Designing an antibody Fv against ribosomal protein bS16

The target is bacterial small ribosomal subunit protein bS16: MSVKIRLARRGKKNAPFYHIVVSDERQPRDSSFVELVGTYDVSSKEKRVVADKERIAYWLSKGAKPTETVSKLIKNI

The starting Fv, numbered sequentially along each chain: VH: QVQLQQSDAELVKPGASVKISCKASGYDFTIYLMHWVKQKPEQGLEWIGYIDPYNGEAKYNEKFKGKATLTADKSSSTAYMQLNSLTSEDSAVYFCKMQSREYWGQGTTLTVSS VL: DIVMTQSQKFMSTSLGNRVSVTCKASQNVNYALAWFQQKPGQSPKTLIYSADSRHSGVPDRFTGSGSGTDFTLTINNVQSEDLAEYFCQQERSAPFTFGGGTKLEIK

Co-folded model of the target and the binder:
Amino acid sequence: MSVKIRLARRGKKNAPFYHIVVSDERQPRDSSFVELVGTYDVSSKEKRVVADKERIAYWLSKGAKPTETVSKLIKNI
Amino acid sequence: QVQLQQSDAELVKPGASVKISCKASGYDFTIYLMHWVKQKPEQGLEWIGYIDPYNGEAKYNEKFKGKATLTADKSSSTAYMQLNSLTSEDSAVYFCKMQSREYWGQGTTLTVSS
Amino acid sequence: DIVMTQSQKFMSTSLGNRVSVTCKASQNVNYALAWFQQKPGQSPKTLIYSADSRHSGVPDRFTGSGSGTDFTLTINNVQSEDLAEYFCQQERSAPFTFGGGTKLEIK
């Protein structure tokens, strides 16, 4: 299975904002991600990491590989 | 509740341009890509492209480059598709579709009549 | 471009039966596959996303299966309201192409 759970940057240089996405391991460009499963807003105090735990568990059961950064983010929630 | 409300049907002459709107409500408009899809009678569905409402970037199916222009207005939560140099081949129903959550607009029928 | 093929354009069945609509991709699309239902004069409705995940409000008699290149939408206990056309779409690589559709008739 060649699917990852990774960050996709959407924010500006001084206001980083990321989508947490499930995507194809090869050439994941544009809207090639399979599913949006959360957000990571570096500057947010209250909603820094918002994650859909059920959908993340589903993709982990399908063999999706979170990046190191995503692994740390979903561990802390 | 997520809703994508498209503008009314259009009847236009060949060579004209039209701008179809898709107003989003019930979610943060800037989070998800907005796709546009063409459906001709008795034919399948064709992906036209998407607009990223967060940064204004668009990506197009090569077949529709020059034909379609995709834009978005954050302040009104509305995506737009302009179709140029219309011919009878552009007569179709056009849909907007929200990425990831897979909600569809109700469709806008365009009739190009000579 | 990734070609999506629905080899059966028409299917006919009776109420209560089980039917399977197939969709084949010309290239591996992993799980990036959605199924839509479209009734005459209406917009498509999403049934299945991510190959096998039911969209909100979709009855559990609709199931999606498959990955890679071969996908199936199964409708158990077919109801009269299932008279519709069914489309697949791959969402892995632009252009995000659709299958040609399968029209389901209910006798």

All structures and binding outcomes here are computed rather than measured.

The first round substitutes Y to N at VH position 54, in CDR-H2, and the variant is predicted to bind far more weakly than the starting design. The tyrosine lies against target R10 and G11, whereas with asparagine the complex cannot be modelled reliably. A short polar side chain probably cannot replace the ring's surface. The starting design remains the template.

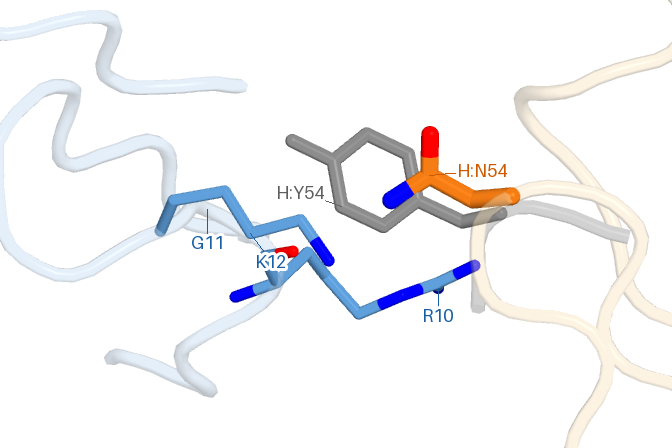
VH Y to N at position 54, overlaid on the earlier pose near target R10, G11 and K12, with the old side chain gray, the new one orange and the target blue. Only one of the repeated predictions is pictured each time, with dashes for its possible hydrogen bonds; some don't hold up in repeat predictions, and the text doesn't count them.

Round two incorporates R to M at VL position 92, in CDR-L3, which is expected to boost affinity greatly. The arginine forms a salt bridge with target D24 but also sits near the positive target R26. Methionine keeps the contact with D24 without the charge, so the repulsion may have cost more than the salt bridge earned. New contacts also appear, including VL Y31 with target V3 and VL F96 with target S32. This becomes the template.

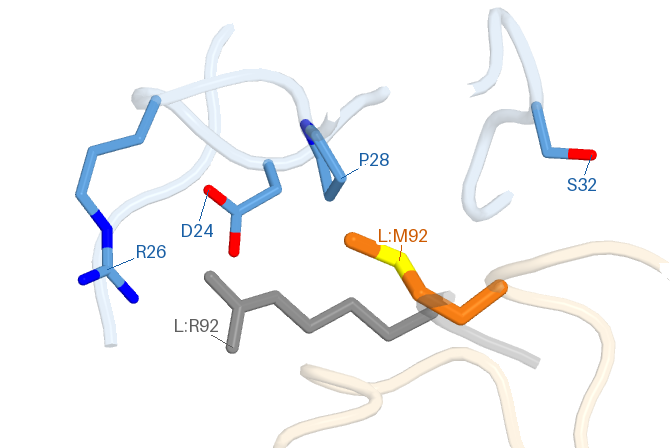
VL R to M at position 92, with target D24, R26 and S32.

Round three tries Y to R at VH position 54, which seems neutral for predicted binding. In this template the tyrosine touches target R10 and F17, and arginine retains only F17. Its long aliphatic stem plausibly stands in for the ring in a way asparagine cannot. The template is unchanged.

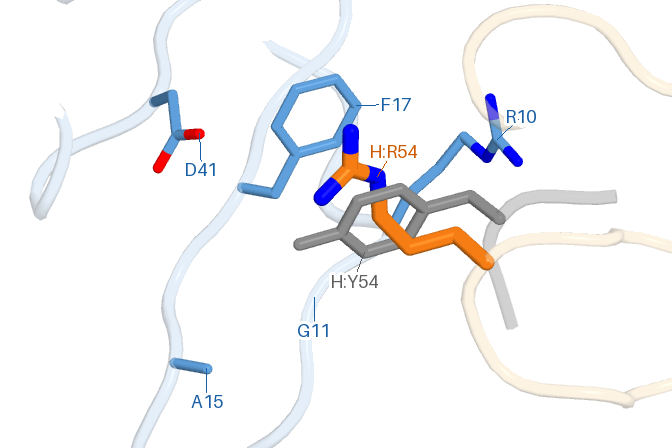
VH Y to R at position 54, with target R10, G11 and F17.

Round four introduces VH I to R at position 31, VH S to P at position 100 and VL E to S at position 91, producing a gain in predicted binding. In CDR-H1, VH R31 preserves the isoleucine's backbone hydrogen bond to target H19 and its contact with T39. It also reaches target F17 and V50, and hydrogen bonds to T39 and the K47 backbone. In CDR-H3, VH P100 trades a hydrogen bond to the target L36 backbone for packing against that residue, while VL position 91 stays peripheral. The arginine shows the largest change, but its share cannot be separated. All three enter the template.

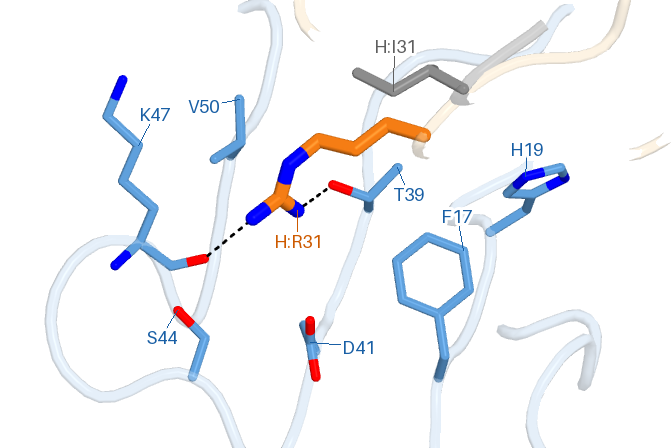
VH I to R at position 31, with target F17, H19, T39, K47 and V50.

In round five, the binder with VH N to E at position 55, VH Q to Y at position 99 and VL M to N at position 92 is predicted to underperform the template. VH E55 gives up a hydrogen bond to the target R10 backbone for one to the K12 backbone. VH Y99 keeps target F33 and adds L36, and VL N92 hydrogen bonds to target S32, which methionine only grazes. The interface looks richer, so the contacts do not explain the loss. None is kept.

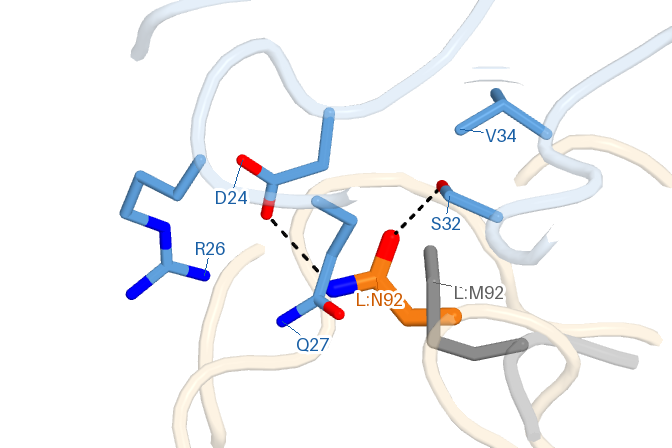
VL M to N at position 92, with target D24, R26 and S32.

Round six incorporates Y to F at VH position 54 and at VL positions 31 and 49, and is not expected to alter affinity. Every ring keeps its partners: target G11 and F17 for VH F54, target M1, V3, W59 and K62 for VL F31, and target E35 and R55 for VL F49. Only the hydrogen bond from VL Y49 to target R55 goes, suggesting that the rings matter more than their hydroxyls. The template stands.

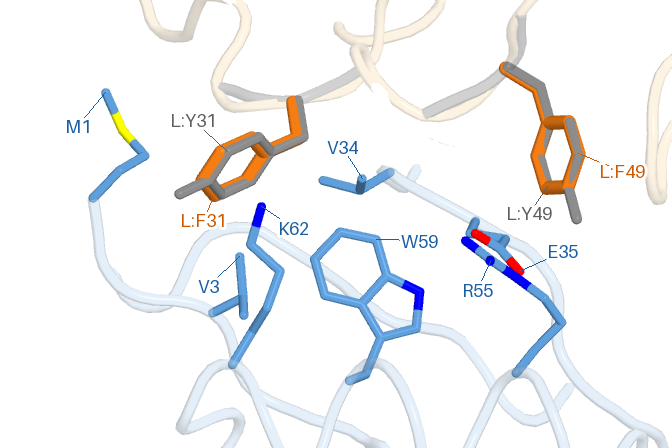
VL Y to F at positions 31 and 49, with target M1, V3, E35, R55, W59 and K62.

Round seven tries N to V at VL position 30, in CDR-L1, with no apparent effect on predicted binding. Valine sits against target M1, D24 and V34 as asparagine does, but cannot hydrogen bond to D24 or the S2 backbone. Those bonds seem to contribute little on balance. The template keeps asparagine.

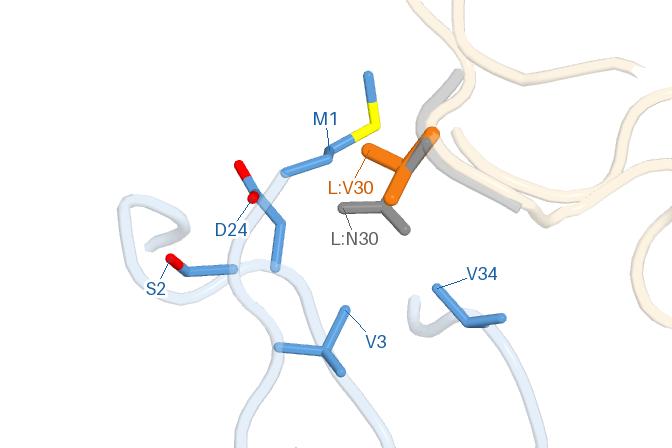
VL N to V at position 30, with target M1, S2, D24 and V34.

Round eight introduces three VH substitutions, Y to W at position 32, L to F at position 33 and Y to I at position 54, and predicted binding improves. VH W32 extends the tyrosine's footprint on target L36 and T39 to H19 and G38. VH F33 meets target R10, H19, F33 and L36, where leucine reaches only H19. VH I54 holds target F17 and exchanges G11 for R10. Fuller packing over the target's strands is a reasonable explanation, though no single substitution can claim it. This is the new template.

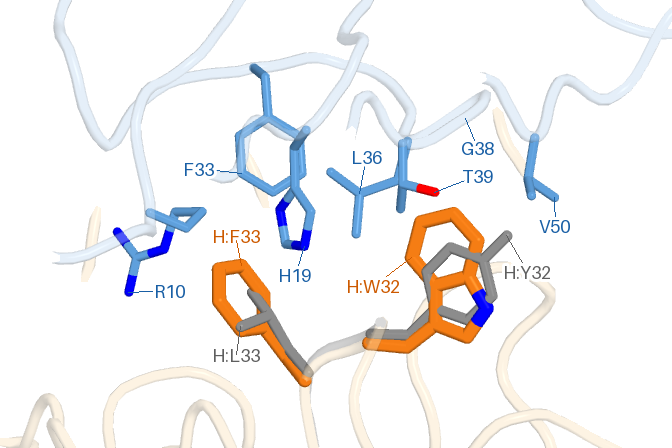
VH Y to W at position 32 and L to F at position 33, with target R10, H19, F33, L36, G38 and T39.

In round nine, the binder with VH R to N at position 31, F to Y at position 33 and P to L at position 100 is predicted to fall short of the template. VH N31 makes backbone hydrogen bonds to target R10 and H19, but no longer reaches F17, V50 or K47. VH Y33 loses target H19 and L36, while VH L100 touches L36 as proline does. Thinner CDR-H1 coverage is the likely cost. The template stays.

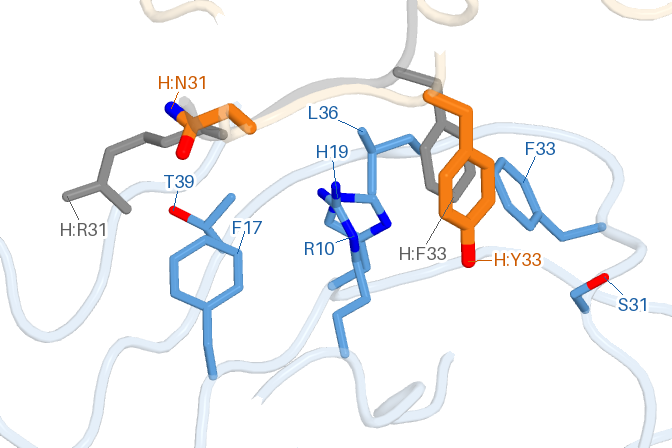
VH R to N at position 31 and F to Y at position 33, with target R10, F17, H19, L36 and T39.

Round ten incorporates VH D to N at position 52, VL S to D at position 50 and VL S to T at position 93, which is expected to reduce affinity sharply. No dependable pose emerges. In the template, VH D52 forms a salt bridge with target R10, and VL S50 hydrogen bonds to target E35 beside W59. Removing the first charge or placing an acid next to E35 could each be damaging, whereas VL S93 merely brushes target R29. All are discarded.

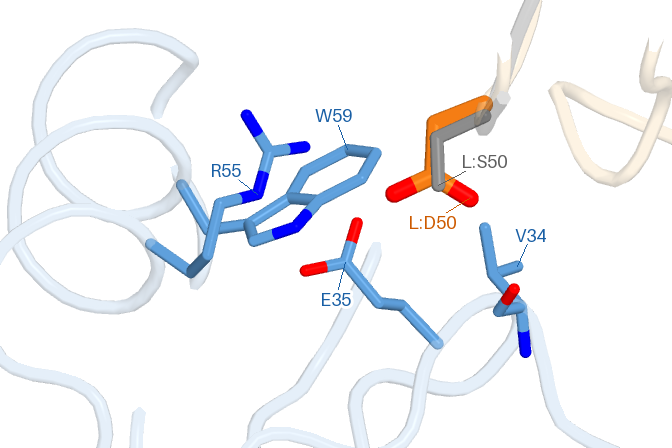
VL S to D at position 50, overlaid on the earlier pose near target E35, R55 and W59.

Round eleven tries VH W to G at position 32, N to V at position 55 and R to K at position 101, and predicted binding seems unmoved. Glycine surrenders nearly all the tryptophan's packing, and VH V55 touches target G11 instead of bonding to the R10 backbone. VH K101 preserves the salt bridge to target D52 and the contact with target R55, without the arginine's close like-charge approach to R55. That relief might offset the losses, or the tryptophan may matter less than its footprint suggests. The template is retained.

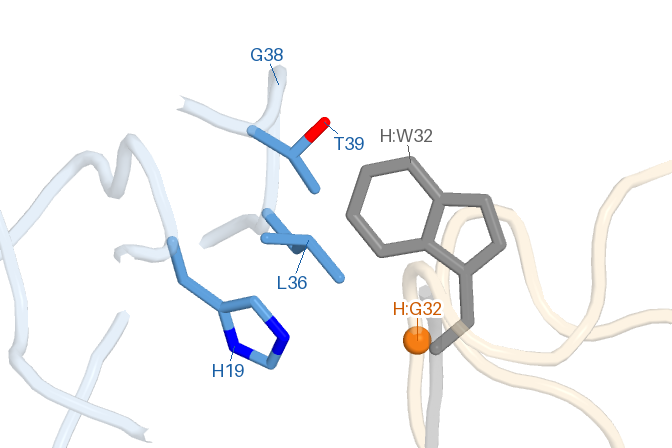
VH W to G at position 32, with target H19, L36, G38 and T39.

Round twelve introduces VH I to K at position 54, VH R to M at position 101 and VL M to I at position 92, producing a large loss in predicted binding. The variant cannot be placed on the target with any certainty. Methionine cannot make the VH R101 salt bridge to target D52, lysine brings a positive charge near target R10, and a branched isoleucine might disturb the VL M92 backbone bond to target S32. Any of these could contribute, and none is kept.

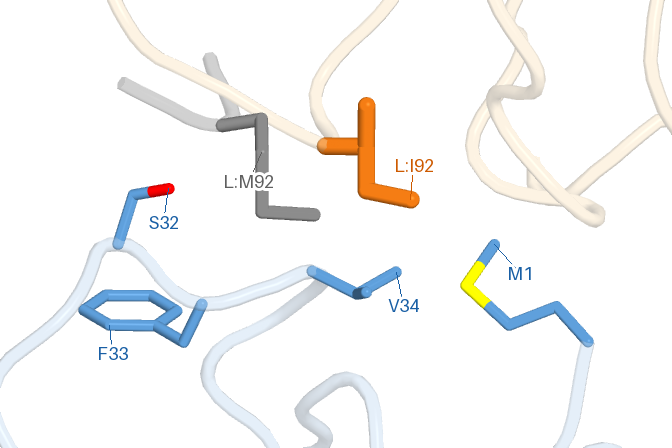
VL M to I at position 92, with target M1, S32, F33 and V34.

In round thirteen, the binder with VL N to M at position 28, Y to S at position 31 and S to N at position 50 is predicted to trail the template badly. VL M28 lets go of target M1, and VL S31 holds none of the tyrosine's contacts with target M1, V3, W59 and K62. VL N50 still touches target W59 but loses the bond to E35. Several VH contacts vanish too, suggesting that this VL patch helps seat the whole Fv. The template stands.

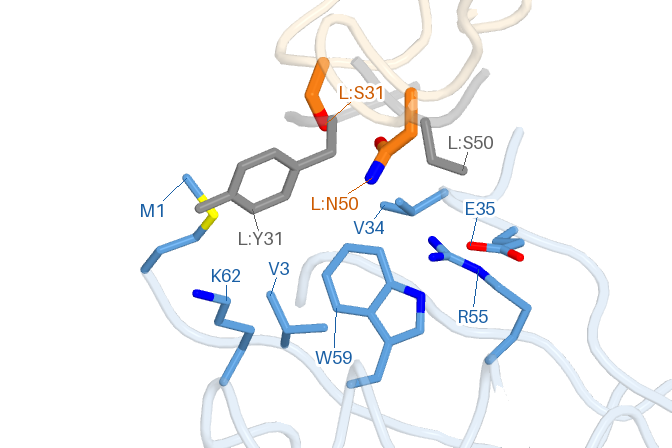
VL S to N at position 50 and Y to S at position 31, with target M1, V3, E35, W59 and K62.

Round fourteen incorporates VH Y to L at position 50, VL Y to D at position 31 and VL S to L at position 93, and expected affinity drops steeply. VH position 50 and VL position 93 are marginal contacts before and make little or no contact after. VL D31 only skims target M1, V34 and W59. A small charged group suits that largely hydrophobic patch poorly, making it the leading suspect. The template is unchanged.

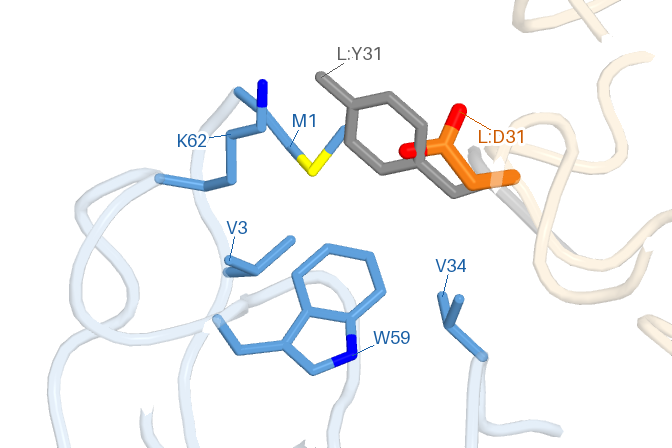
VL Y to D at position 31, with target M1, V3, V34, W59 and K62.

Round fifteen tries VH W to F at position 32, VH N to V at position 55 and VL Y to P at position 31, which seems to hurt predicted binding severely. VH F32 keeps target L36 and T39 but loses H19 and G38, and VH V55 again shifts to target G11. VL P31 contacts target M1, V34 and W59 but misses V3 and K62. Round eleven tolerates the same valine and a more drastic cut at VH position 32, so suspicion falls on the missing VL ring. None is carried forward.

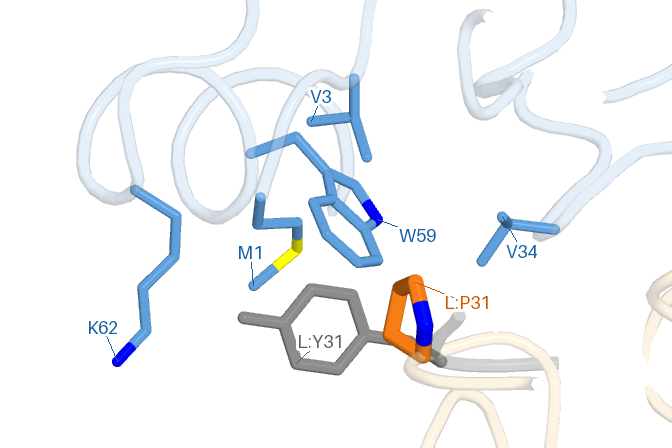
VL Y to P at position 31, with target M1, V3, V34, W59 and K62.

Round sixteen introduces I to R at VH position 54, with no net change in predicted binding. Arginine again keeps target F17 and releases R10, which now pairs with VH E57 in a salt bridge. A positive charge here is therefore unlikely to explain round twelve by itself. The template keeps isoleucine.

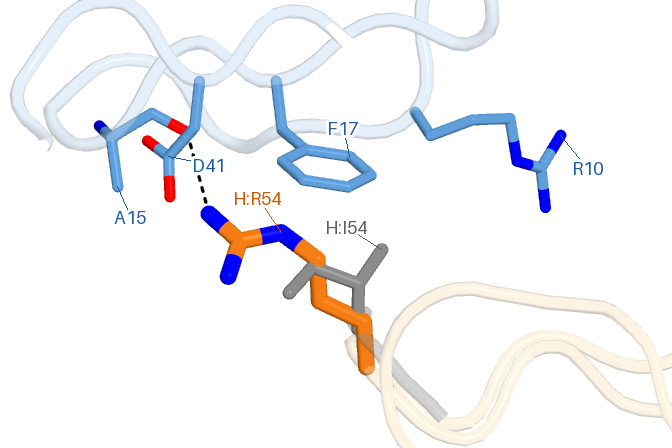
VH I to R at position 54, with target R10, F17 and D41.

In round seventeen, the binder with N to M at VL position 30 is predicted to match the template. Like valine, methionine retains target M1, D24 and V34 without the hydrogen bond to D24, so packing appears sufficient here. The template stays.

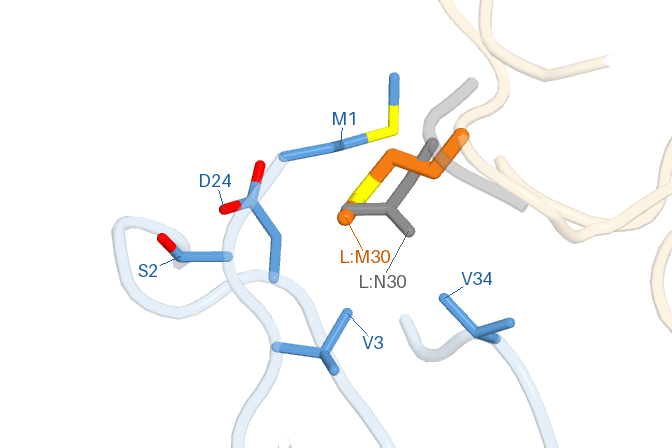
VL N to M at position 30, with target M1, D24 and V34.

Round eighteen incorporates VH F to T at position 33, VL S to N at position 50 and VL M to S at position 92, which is expected to weaken binding greatly. The complex has no trustworthy pose. Threonine is probably too small to span target R10, H19, F33 and L36 as the ring does, and VL N50 has already lost the bond to target E35 in round thirteen. Serine could in principle keep the VL M92 backbone bond to target S32. The causes cannot be separated, and none is kept.

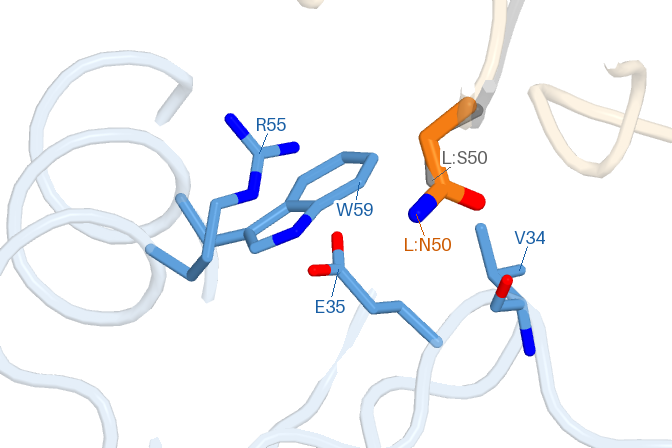
VL S to N at position 50, with target E35, R55 and W59.

The best design overall is the round eight template, predicted to bind far better than the start through a confidently modelled interface. It carries VH R31, W32, F33, I54 and P100, and VL S91 and M92.

Its sequence is: VH: QVQLQQSDAELVKPGASVKISCKASGYDFTRWFMHWVKQKPEQGLEWIGYIDPINGEAKYNEKFKGKATLTADKSSSTAYMQLNSLTSEDSAVYFCKMQPREYWGQGTTLTVSS VL: DIVMTQSQKFMSTSLGNRVSVTCKASQNVNYALAWFQQKPGQSPKTLIYSADSRHSGVPDRFTGSGSGTDFTLTINNVQSEDLAEYFCQQSMSAPFTFGGGTKLEIK

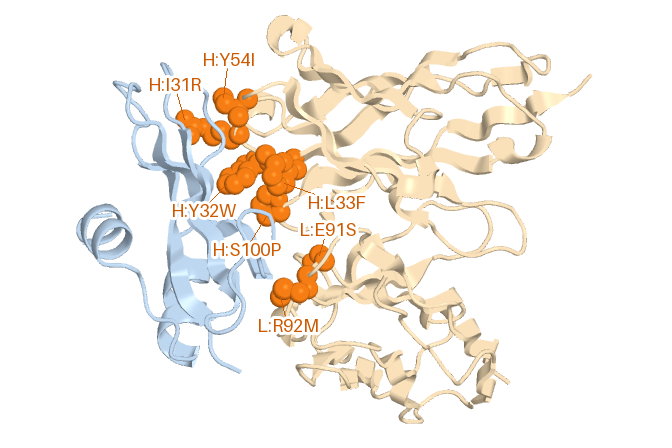
The whole final complex, with the target pale blue, the binder pale orange and the side chains that differ from the start as orange spheres.

The predictions favor a binder that covers two patches of bS16. Over target R10, F17, H19, L36 and T39, they favor a long arginine at VH position 31, phenylalanine at 33, and a side chain at 54 substantial enough to reach F17, where asparagine does poorly. Tryptophan at VH position 32 fits but appears dispensable. Over target M1, V3, W59 and K62, they favor an aromatic ring at VL position 31, with or without a hydroxyl. Every variant with serine, aspartate or proline there fares far worse.

Around these patches, the predictions favor keeping VH D52 against target R10, a positive residue at VH position 101 against target D52, and a small serine at VL position 50 beside target E35, although that evidence comes from combined substitutions. VL position 30 accepts polar or hydrophobic side chains. The clearest single gain comes from methionine at VL position 92, which suggests avoiding a positive charge near target R26 even when it offers a salt bridge to D24.